# Shaping an antibody against a myxobacterial carrier domain

How does an antibody grip a surface where negative charges sit beside greasy side chains? Carboxylates need polar partners to replace the water they lose, while hydrocarbon needs a snug cover. That is the problem posed by this site on a carrier domain-containing protein from Myxococcota. Every structure and binding effect here comes from computation, with nothing measured in a lab.

Target sequence: MDATSVNQALKGFITEKLLHGDGADLTDHTPLLEWEIVDSLAMVSLLTFVQKTFGVTIPDAEVSPRNFQSIEALQNLIVNVAQDRPEAADGDTNKGA

Starting antibody Fv: VH: EVQLVESGGGLVQPGGSLRLSCAASGFTVSDSNMHWVRQAPGKGLEWVASIFAIFGYTSYADSVKGRFTISADTSKNTAYLQMNSLRAEDTAVYYCARSFRGYFKYWGQGTLVTVSS VL: DIQMTQSPSSLSASVGDRVTITCRASQSIGRRLAWYQQKPGKAPKLLIYSASKLQSGVPSRFSGSRSGTDFTLTISSLQPEDFATYYCQQNYTYPLTFGQGTKVEIK

Computed backbone of the complex, before any changes:
Amino acid sequence: MDATSVNQALKGFITEKLLHGDGADLTDHTPLLEWEIVDSLAMVSLLTFVQKTFGVTIPDAEVSPRNFQSIEALQNLIVNVAQDRPEAADGDTNKGA
Amino acid sequence: EVQLVESGGGLVQPGGSLRLSCAASGFTVSDSNMHWVRQAPGKGLEWVASIFAIFGYTSYADSVKGRFTISADTSKNTAYLQMNSLRAEDTAVYYCARSFRGYFKYWGQGTLVTVSS
Amino acid sequence: DIQMTQSPSSLSASVGDRVTITCRASQSIGRRLAWYQQKPGKAPKLLIYSASKLQSGVPSRFSGSRSGTDFTLTISSLQPEDFATYYCQQNYTYPLTFGQGTKVEIK
């Protein structure tokens, strides 16, 4: 699974589905949670997209602010889950996003 | 159809405590991003606190950190602002608001808090 | 923290006038700016989001624009119901901050 292709697919989905085509300001570091681009409803759509597009089911323990704060963080999570199952890697929540 | 109704405002002495409520209808508070914004008499708007439905995380203005706590109760469909160690400069009309994509689309009508000895 | 500086603090204009209110951010905020209208005794009402997008139900005489860190709210033909105070607000980073407000009075 190629990180660049994951990045492009995430940007495409977020732009078209979550921002309704308005992705001019979207970068790898855009604060997805603070800007409410990924809210509670959008999270369901995003996880569904990840499963359908990459065949990846993100473990509940990995659904965290640290992993969903940016496209870069989410891209790295998807690549790691697809290659590796780091179940015990992260038990805390990053509130400092 | 979306409605926010604040309550719990009143007169309180400095150092006192007060709990504001924001009762919601037409949407589910626990699925929404909720905020408190205040306006001192004759002054502008000041953001106070936010609670985000996703992960339940919170953020506070520096002027209220450590004194105020924002929370939400799913069973009552209500957001709260617990205000402790109140000061005269906390005197304001307090609005609750619901955001969409970070923009405050829905507002309550406000509740007045007066901190005076 | 990002400071939002509005000008003017107040203005008087006649019905039919073109009114312009400006808001400057102390640093780059992209398009993460809102304009609110507040009438006496009422809660604020969202007019413009994402710097230039008109909120549903807001009359088309209202528009927003951006040039770098300078943002403008324009009322193309002032109406009697537009007597209000207008606030800009950035949501680029926390803490969220508002401009100090611009009071618009009808002559």
């Amino acid at each position: 699974m190629d990180a660049t292709s994951v990045n492009q697919a995430l940007k495409g989905f977020i732009t078209e589905k979550l921002l309704h085509g308005d992705g001019a300001d979207l970068t790898d570091h855009t604060p997805l949670l603070e800007w409410e681009i990924v809210d509670s409803l959008a999270m369901v759509s995003l996880l569904t997209f990840v499963q359908k597009t990459f065949g990846v089911t993100i473990p509940d323990a990995e659904v965290s602010p640290r992993n969903f704060q940016s496209i870069e963080a989410l891209q790295n999570l998807i690549v790691n889950v697809a290659q590796d199952r780091p179940e015990a890697a992260d038990g805390d929540t990053n509130k400092g996003a | 159809e979306v409605q926010l109704v604040e309550s719990g405002g009143g007169l309180v002495q400095p150092g006192g405590s007060l709990r504001l409520s924001c009762a919601a209808s037409g949407f589910t508070v626990s699925d929404s991003n909720m905020h408190w914004v205040r306006q001192a008499p004759g002054k502008g708007l000041e953001w106070v606190a936010s609670i985000f439905a996703i992960f339940g995380y919170t953020s506070y203005a520096d002027s209220v950190k450590g004194r105020f706590t924002i929370s939400a109760d799913t069973s009552k469909n209500t957001a709260y602002l617990q205000m402790n160690s109140l000061r005269a400069e906390d005197t304001a009309v307090y609005y609750c608001a619901r955001s969409f994509r970070g923009y405050f689309k829905y507002w309550g009508q406000g509740t007045l808090v007066t901190v005076s000895s | 923290d990002i400071q939002m500086t509005q000008s003017p603090s107040s203005l008087s204009a006649s019905v039919g006038d073109r009114v312009t209110i400006t808001c400057r951010a102390s640093q780059s905020i992209g398009r993460r700016l809102a304009w609110y209208q507040q009438k006496p005794g009422k809660a604020p009402k969202l007019l413009i989001y994402s710097a230039s997008k008109l909120q549903s139900g807001v009359p088309s005489r209202f528009s927003g624009s951006r040039s770098g860190t300078d943002f403008t709210l324009t009322i193309s033909s002032l109406q009697p119901e537009d007597f209000a105070t207008y606030y800009c607000q950035q949501n680029y980073t926390y803490p969220l901050t508002f401009g100090q407000g611009t009071k618009v009075e009808i002559k």

Residues are numbered sequentially along each chain, without an antibody numbering scheme. The site centres on the target's L33 to S40 stretch, which includes the acidic E34, E36 and D39. Each round is compared with the working design, the best one so far.

Round 1. What does heavy-chain F55M do in CDR-H2? Prediction: affinity falls sharply. The phenylalanine lies against the target's L33, M43, V63, S64 and P65, a mostly hydrophobic patch. With methionine, no reliable binding pose emerges. A flexible chain is probably a poor substitute for a broad, rigid ring.

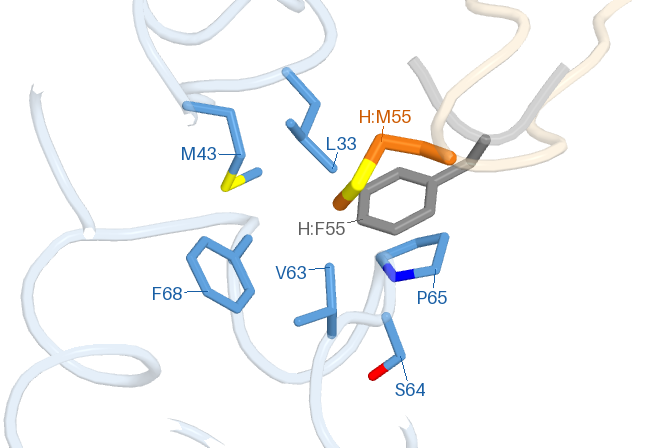
Heavy-chain F55M beside target L33, M43 and P65, with the old side chain gray, the new one orange and target residues blue. These views use one predicted model apiece and draw its polar contacts as dashes; a bond that most other predictions lack is treated as absent in the text.

Round 2. How about heavy-chain F55A? Prediction: a steep drop in affinity. The complex can no longer be modelled with confidence. Alanine's lone methyl group would leave most of the patch from target L33 to P65 uncovered.

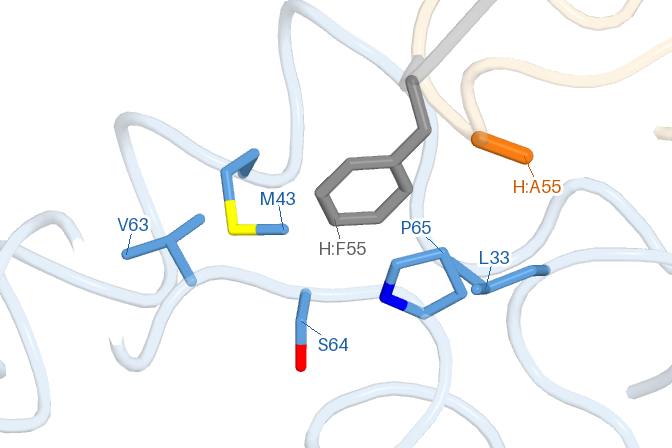
Heavy-chain F55A overlaid on the working design's pose, near target L33, M43 and P65.

Round 3. Next door, what comes of heavy-chain I54M? Prediction: affinity falls. Isoleucine touches target L33, V38, D39 and M43, whereas methionine reaches S40 and M43. Heavy-chain Y57 also loses its packing against target L33. The longer, unbranched chain seems to fit less well here.

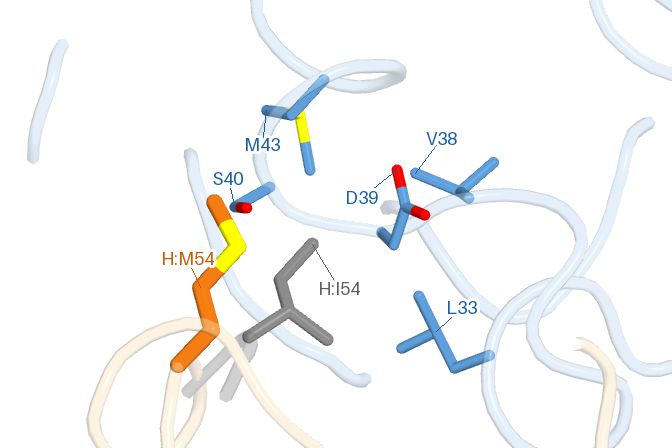
Heavy-chain I54M with target L33, V38, D39, S40 and M43.

Round 4. What happens with heavy-chain N33D in CDR-H1? Prediction: affinity falls a long way. Asparagine rests against target E36 and hydrogen-bonds to it, while the aspartate variant has no dependable pose. Replacing a hydrogen-bond donor with a negative charge likely repels the glutamate.

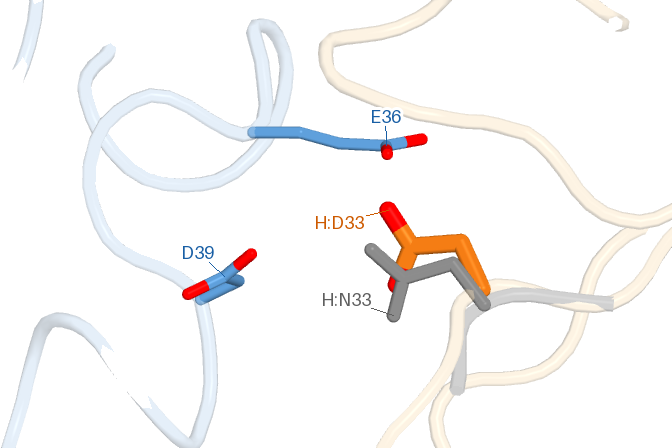
Heavy-chain N33D placed on the working design's pose, beside target E36 and D39.

Round 5. How does light-chain R32L fare in CDR-L1? Prediction: a large loss of affinity. Arginine lies against target W35, and with leucine the antibody's placement becomes uncertain. Leucine is greasy, but lacks the reach and the flat, positive tip that may suit a tryptophan in acidic surroundings.

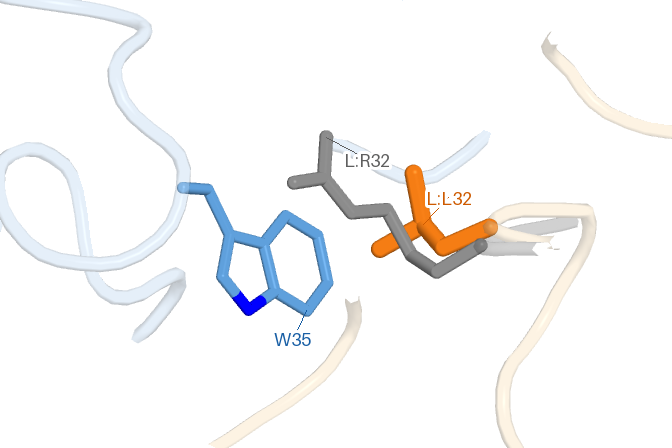
Light-chain R32L superimposed on the working design's pose, next to target W35.

Round 6. What is the effect of light-chain Y92A in CDR-L3? Prediction: affinity holds about level. Tyrosine meets target W35 with both its ring and a backbone hydrogen bond. Alanine keeps only the bond, so the ring appears to add little in this design. Without a gain, Y92 stays.

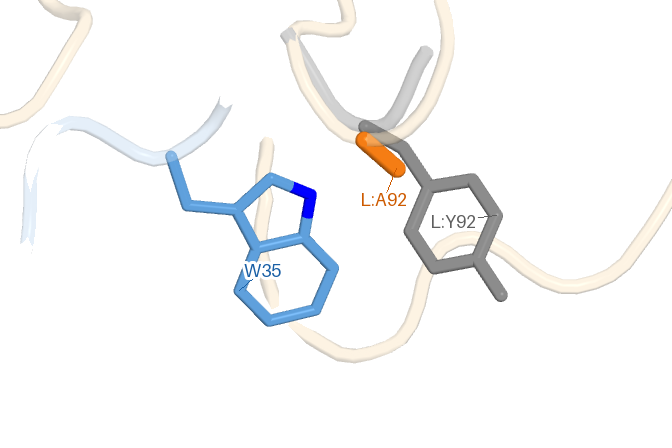
Light-chain Y92A beside target W35.

Round 7. Back in CDR-H2, what about heavy-chain F55L? Prediction: affinity drops heavily. Leucine yields no trustworthy pose to replace phenylalanine's fit against target L33, M43 and the V63 to P65 stretch. Hydrophobicity alone seems insufficient, which points to the ring's size and shape.

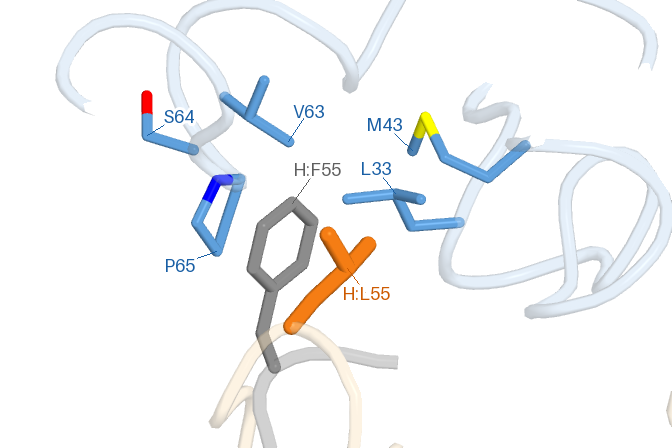
Heavy-chain F55L with target L33, M43, V63, S64 and P65.

Round 8. What does heavy-chain N33Y bring? Prediction: affinity rises. Tyrosine gives up asparagine's hydrogen bond to target E36, but lies against E36 and D39 and bonds to the backbone of V38. Heavy-chain H35 now bonds to E36, while heavy-chain D31 and F52 gain contact with target S40 and D39 respectively. Heavy-chain I54 loses touch with target M43. The longer side chain appears to seat the acidic loop better, and N33Y joins the working design.

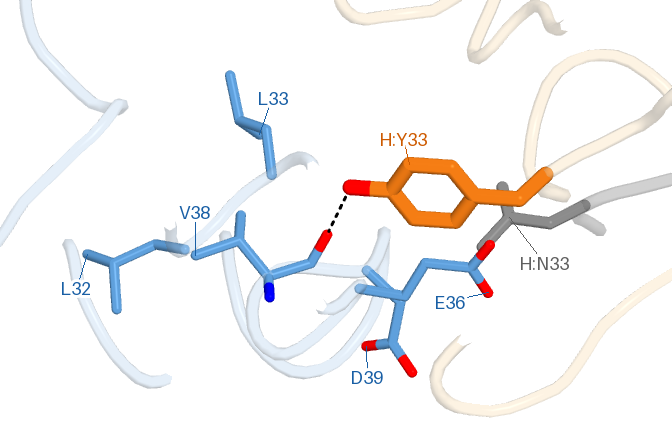
Heavy-chain N33Y with target L33, E36, V38 and D39.

Round 9. How does light-chain Y92V compare? Prediction: affinity falls steeply. Valine keeps both the backbone hydrogen bond and the packing against target W35, so the contacts do not explain the loss. Its branching near the backbone might strain the loop, a problem alanine would avoid, although alanine was tried before N33Y.

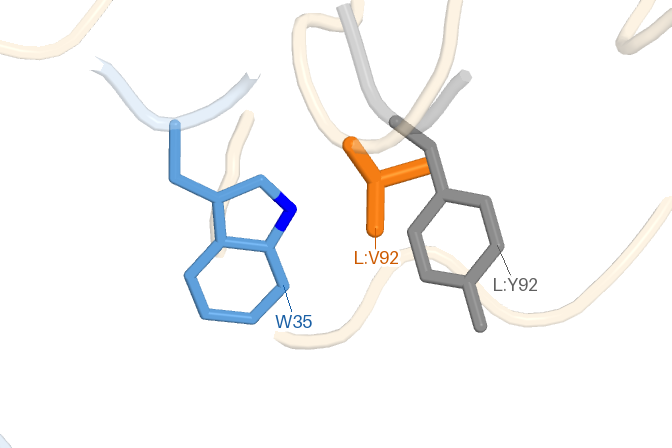
Light-chain Y92V next to target W35.

Round 10. What follows from heavy-chain F52Y + light-chain Y94F? Prediction: much lower affinity. In the working design, F52 in CDR-H2 rests on target D39, and Y94 in CDR-L3 on target E34. Adding a hydroxyl to one ring and removing it from the other leaves no convincing pose. Either change, or both, could be responsible.

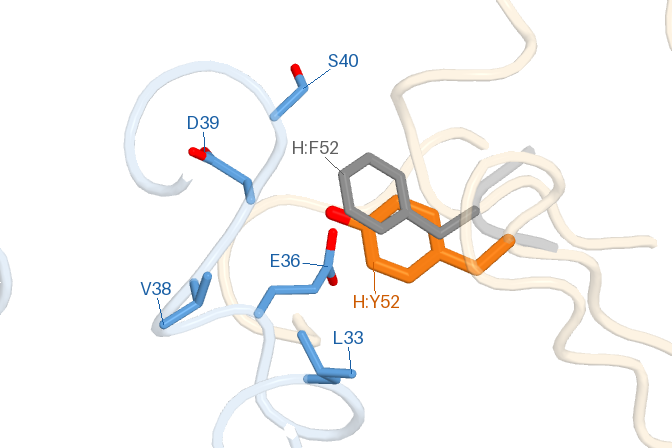
Heavy-chain F52Y near target E36, V38 and D39.

Round 11. What does the added hydroxyl of heavy-chain F55Y do? Prediction: affinity goes down. Phenylalanine's patch now includes target F68, but tyrosine retains only M43 and V63. Heavy-chain Y57 also slips off target L33 and P65, though heavy-chain Y33 gains a bond to the L33 backbone. A polar tip probably sits badly in this greasy spot.

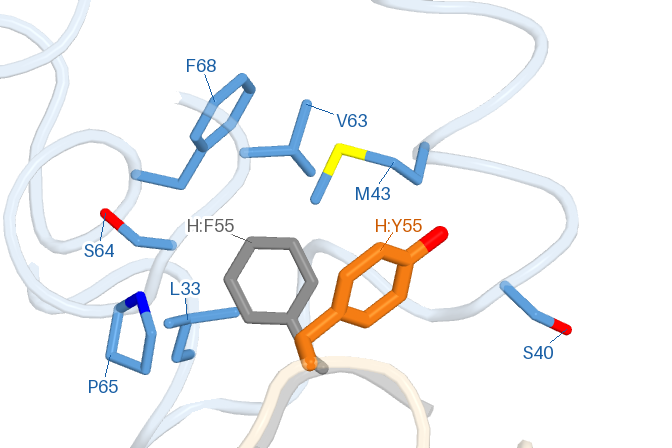
Heavy-chain F55Y with target L33, M43, V63, P65 and F68.

Round 12. What happens with light-chain G30L in CDR-L1? Prediction: a rise in affinity. Glycine has no lasting contact with the target, whereas leucine reaches D25 and W35. It plausibly fills unused space and shields more of the tryptophan from water. G30L is carried forward.

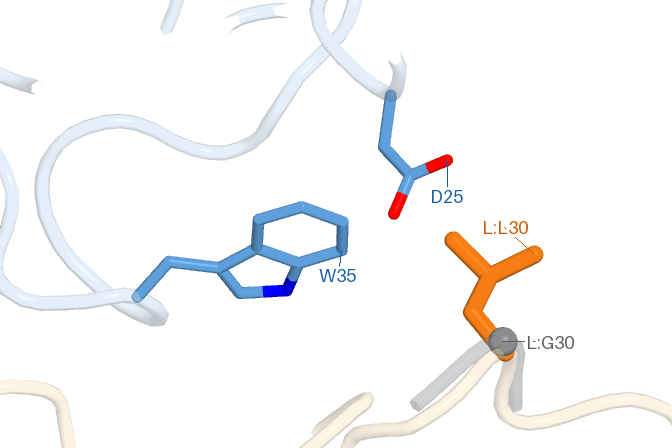
Light-chain G30L with target D25 and W35.

Round 13. How does heavy-chain Y57L + light-chain L96W fare? Prediction: affinity climbs. In CDR-H2, leucine keeps tyrosine's contacts with target L33 and P65. In CDR-L3, tryptophan reaches target E36, which the old leucine did not steadily touch. Hydrogen bonds also appear from heavy-chain D31 to target S40, heavy-chain Y33 to the target's L33 backbone, and light-chain T93 to target E34. A closer fit around the loop may explain the gain, but neither change can be credited alone. Both enter the working design.

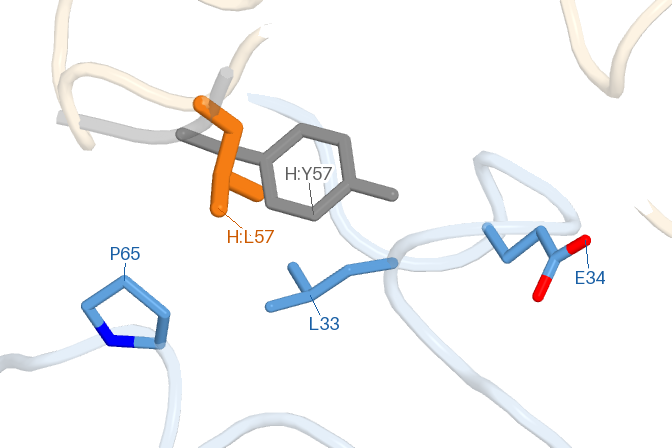
Heavy-chain Y57L with target L33, E34 and P65.

Round 14. What comes of heavy-chain S99R in CDR-H3? Prediction: affinity falls markedly. Serine hydrogen-bonds to target E36, and arginine forms a salt bridge with it. Despite some new contacts elsewhere, heavy-chain Y33, F55 and L57 lose their packing on target V38, F68 and L33 respectively. Arginine is probably too bulky here, disturbing more than its charge repays.

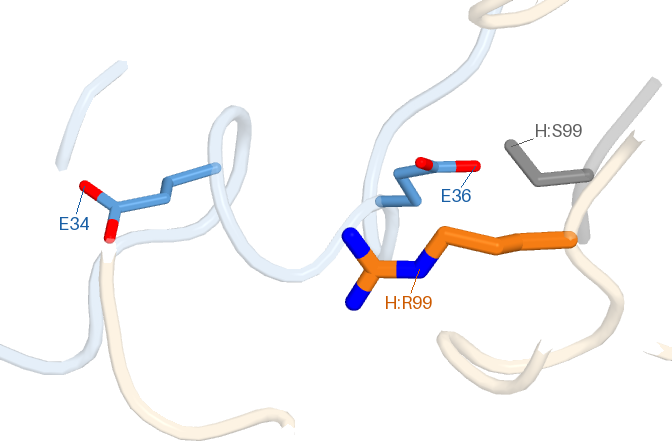
Heavy-chain S99R beside target E34 and E36.

Round 15. What about heavy-chain H35D + light-chain R32W? Prediction: a severe drop in affinity. In CDR-H1, histidine's hydrogen bond to target E36 gives way to a nearby negative charge. Tryptophan, like arginine, lies against target W35. Heavy-chain Y33 loses target V38, and heavy-chain R101 loses target I37 and its bond to the L18 backbone. Repulsion is a plausible cause, but the two changes are not tested separately.

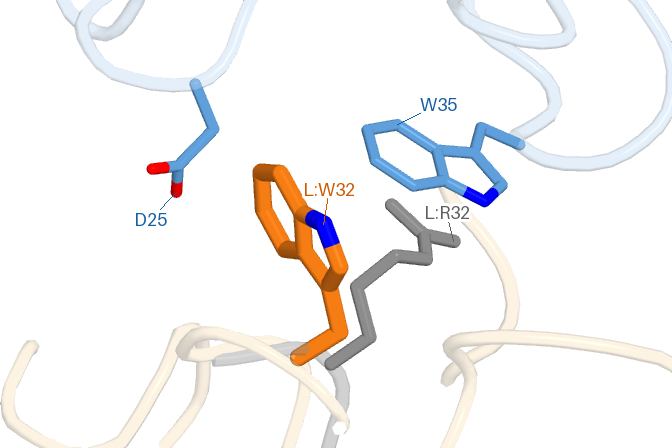
Light-chain R32W with target D25 and W35.

Round 16. What does heavy-chain I54T do? Prediction: affinity is essentially unchanged. By now isoleucine rests on target S40. Threonine, also compact and branched, hydrogen-bonds to that serine, while heavy-chain D31 loses its own bond to it. The exchange seems to cancel out, and I54 stays.

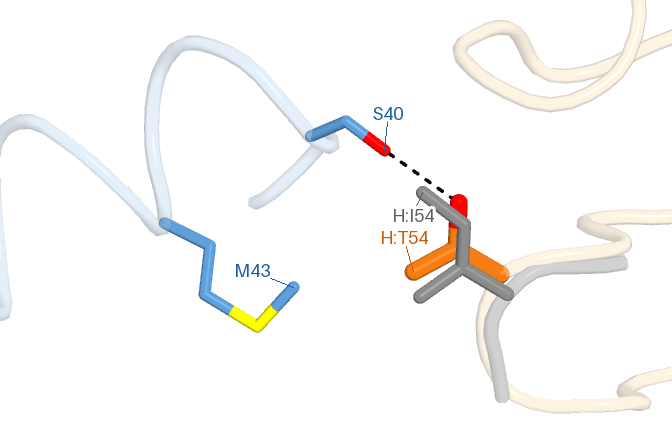
Heavy-chain I54T near target S40 and M43.

Round 17. How does heavy-chain H35K + light-chain R32F turn out? Prediction: affinity declines. Lysine replaces histidine's hydrogen bond to target E36 with a salt bridge, phenylalanine maintains contact with target W35, and heavy-chain Y33 loses target V38. Lysine may fit poorly, or the arginine may be missed; this pair cannot distinguish the two.

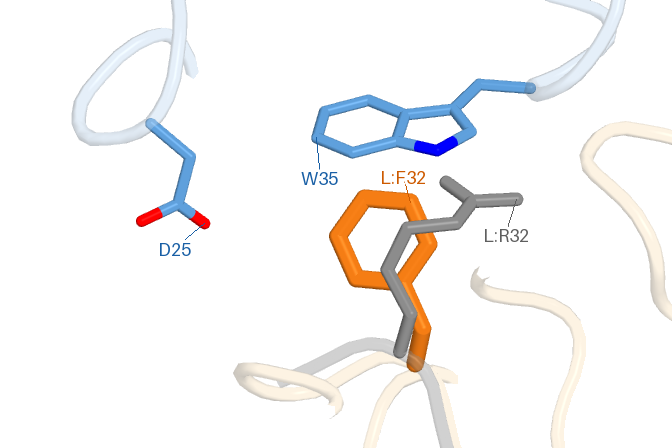
Light-chain R32F with target D25 and W35.

Round 18. What is the result of heavy-chain F55W? Prediction: affinity stays about where it was. Tryptophan covers the same target residues as phenylalanine: L33, M43, V63, S64, P65 and F68. The patch apparently accepts a larger, mostly nonpolar ring without rewarding it, so F55 remains.

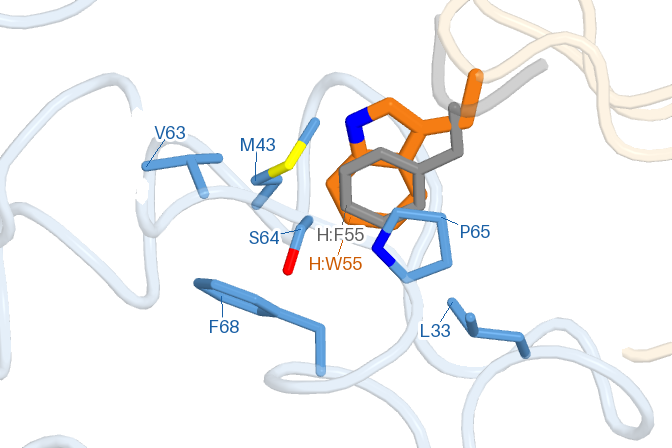
Heavy-chain F55W with target L33, M43, V63, P65 and F68.

The best design overall is the one from round 13, combining heavy-chain N33Y + Y57L with light-chain G30L + L96W. Its interface is modelled with confidence, and its predicted affinity is far above that of the starting antibody.

Final sequence: VH: EVQLVESGGGLVQPGGSLRLSCAASGFTVSDSYMHWVRQAPGKGLEWVASIFAIFGLTSYADSVKGRFTISADTSKNTAYLQMNSLRAEDTAVYYCARSFRGYFKYWGQGTLVTVSS VL: DIQMTQSPSSLSASVGDRVTITCRASQSILRRLAWYQQKPGKAPKLLIYSASKLQSGVPSRFSGSRSGTDFTLTISSLQPEDFATYYCQQNYTYPWTFGQGTKVEIK

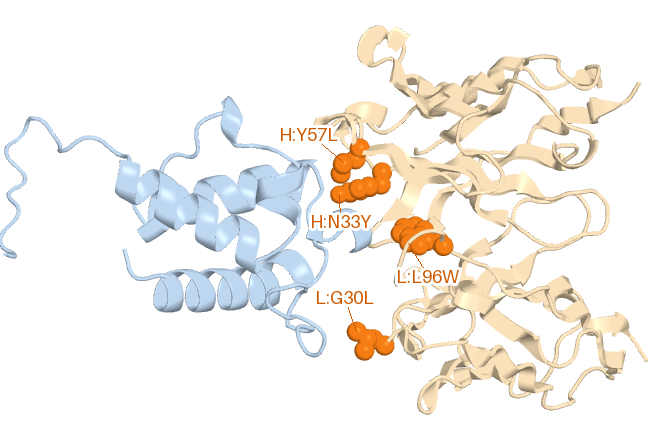
The whole final complex, with the target pale blue, the antibody pale orange and side chains that differ from the start as orange spheres.

So what does this target want? On its hydrophobic patch around L33, M43 and P65, the predictions favor phenylalanine or tryptophan at heavy-chain 55, with leucine workable at 57. Nonaromatic replacements at 55 cost a great deal of predicted affinity, and tyrosine costs some. At heavy-chain 54, compact branched residues are tolerated.

Around target E36, the predictions favor neutral hydrogen bonds and close packing. Heavy-chain H35, S99 and the G102 backbone supply the bonds, while heavy-chain Y33 and light-chain W96 lie against the glutamate. At target W35, they favor leucine at light-chain 30 and keeping light-chain R32 and Y92. Positive charge has a modelled role at the edge, where light-chain R31 pairs with target D22 and D25, and light-chain K53 with D22, though neither position was varied.

The predictions argue against valine at light-chain 92, acidic side chains beside target E36, and long basic ones added there just to make a salt bridge. The evidence at heavy-chain 35 comes only from paired changes, but positions 33 and 99 suggest the same lesson: this glutamate needs partners that suit both its charge and the space around it.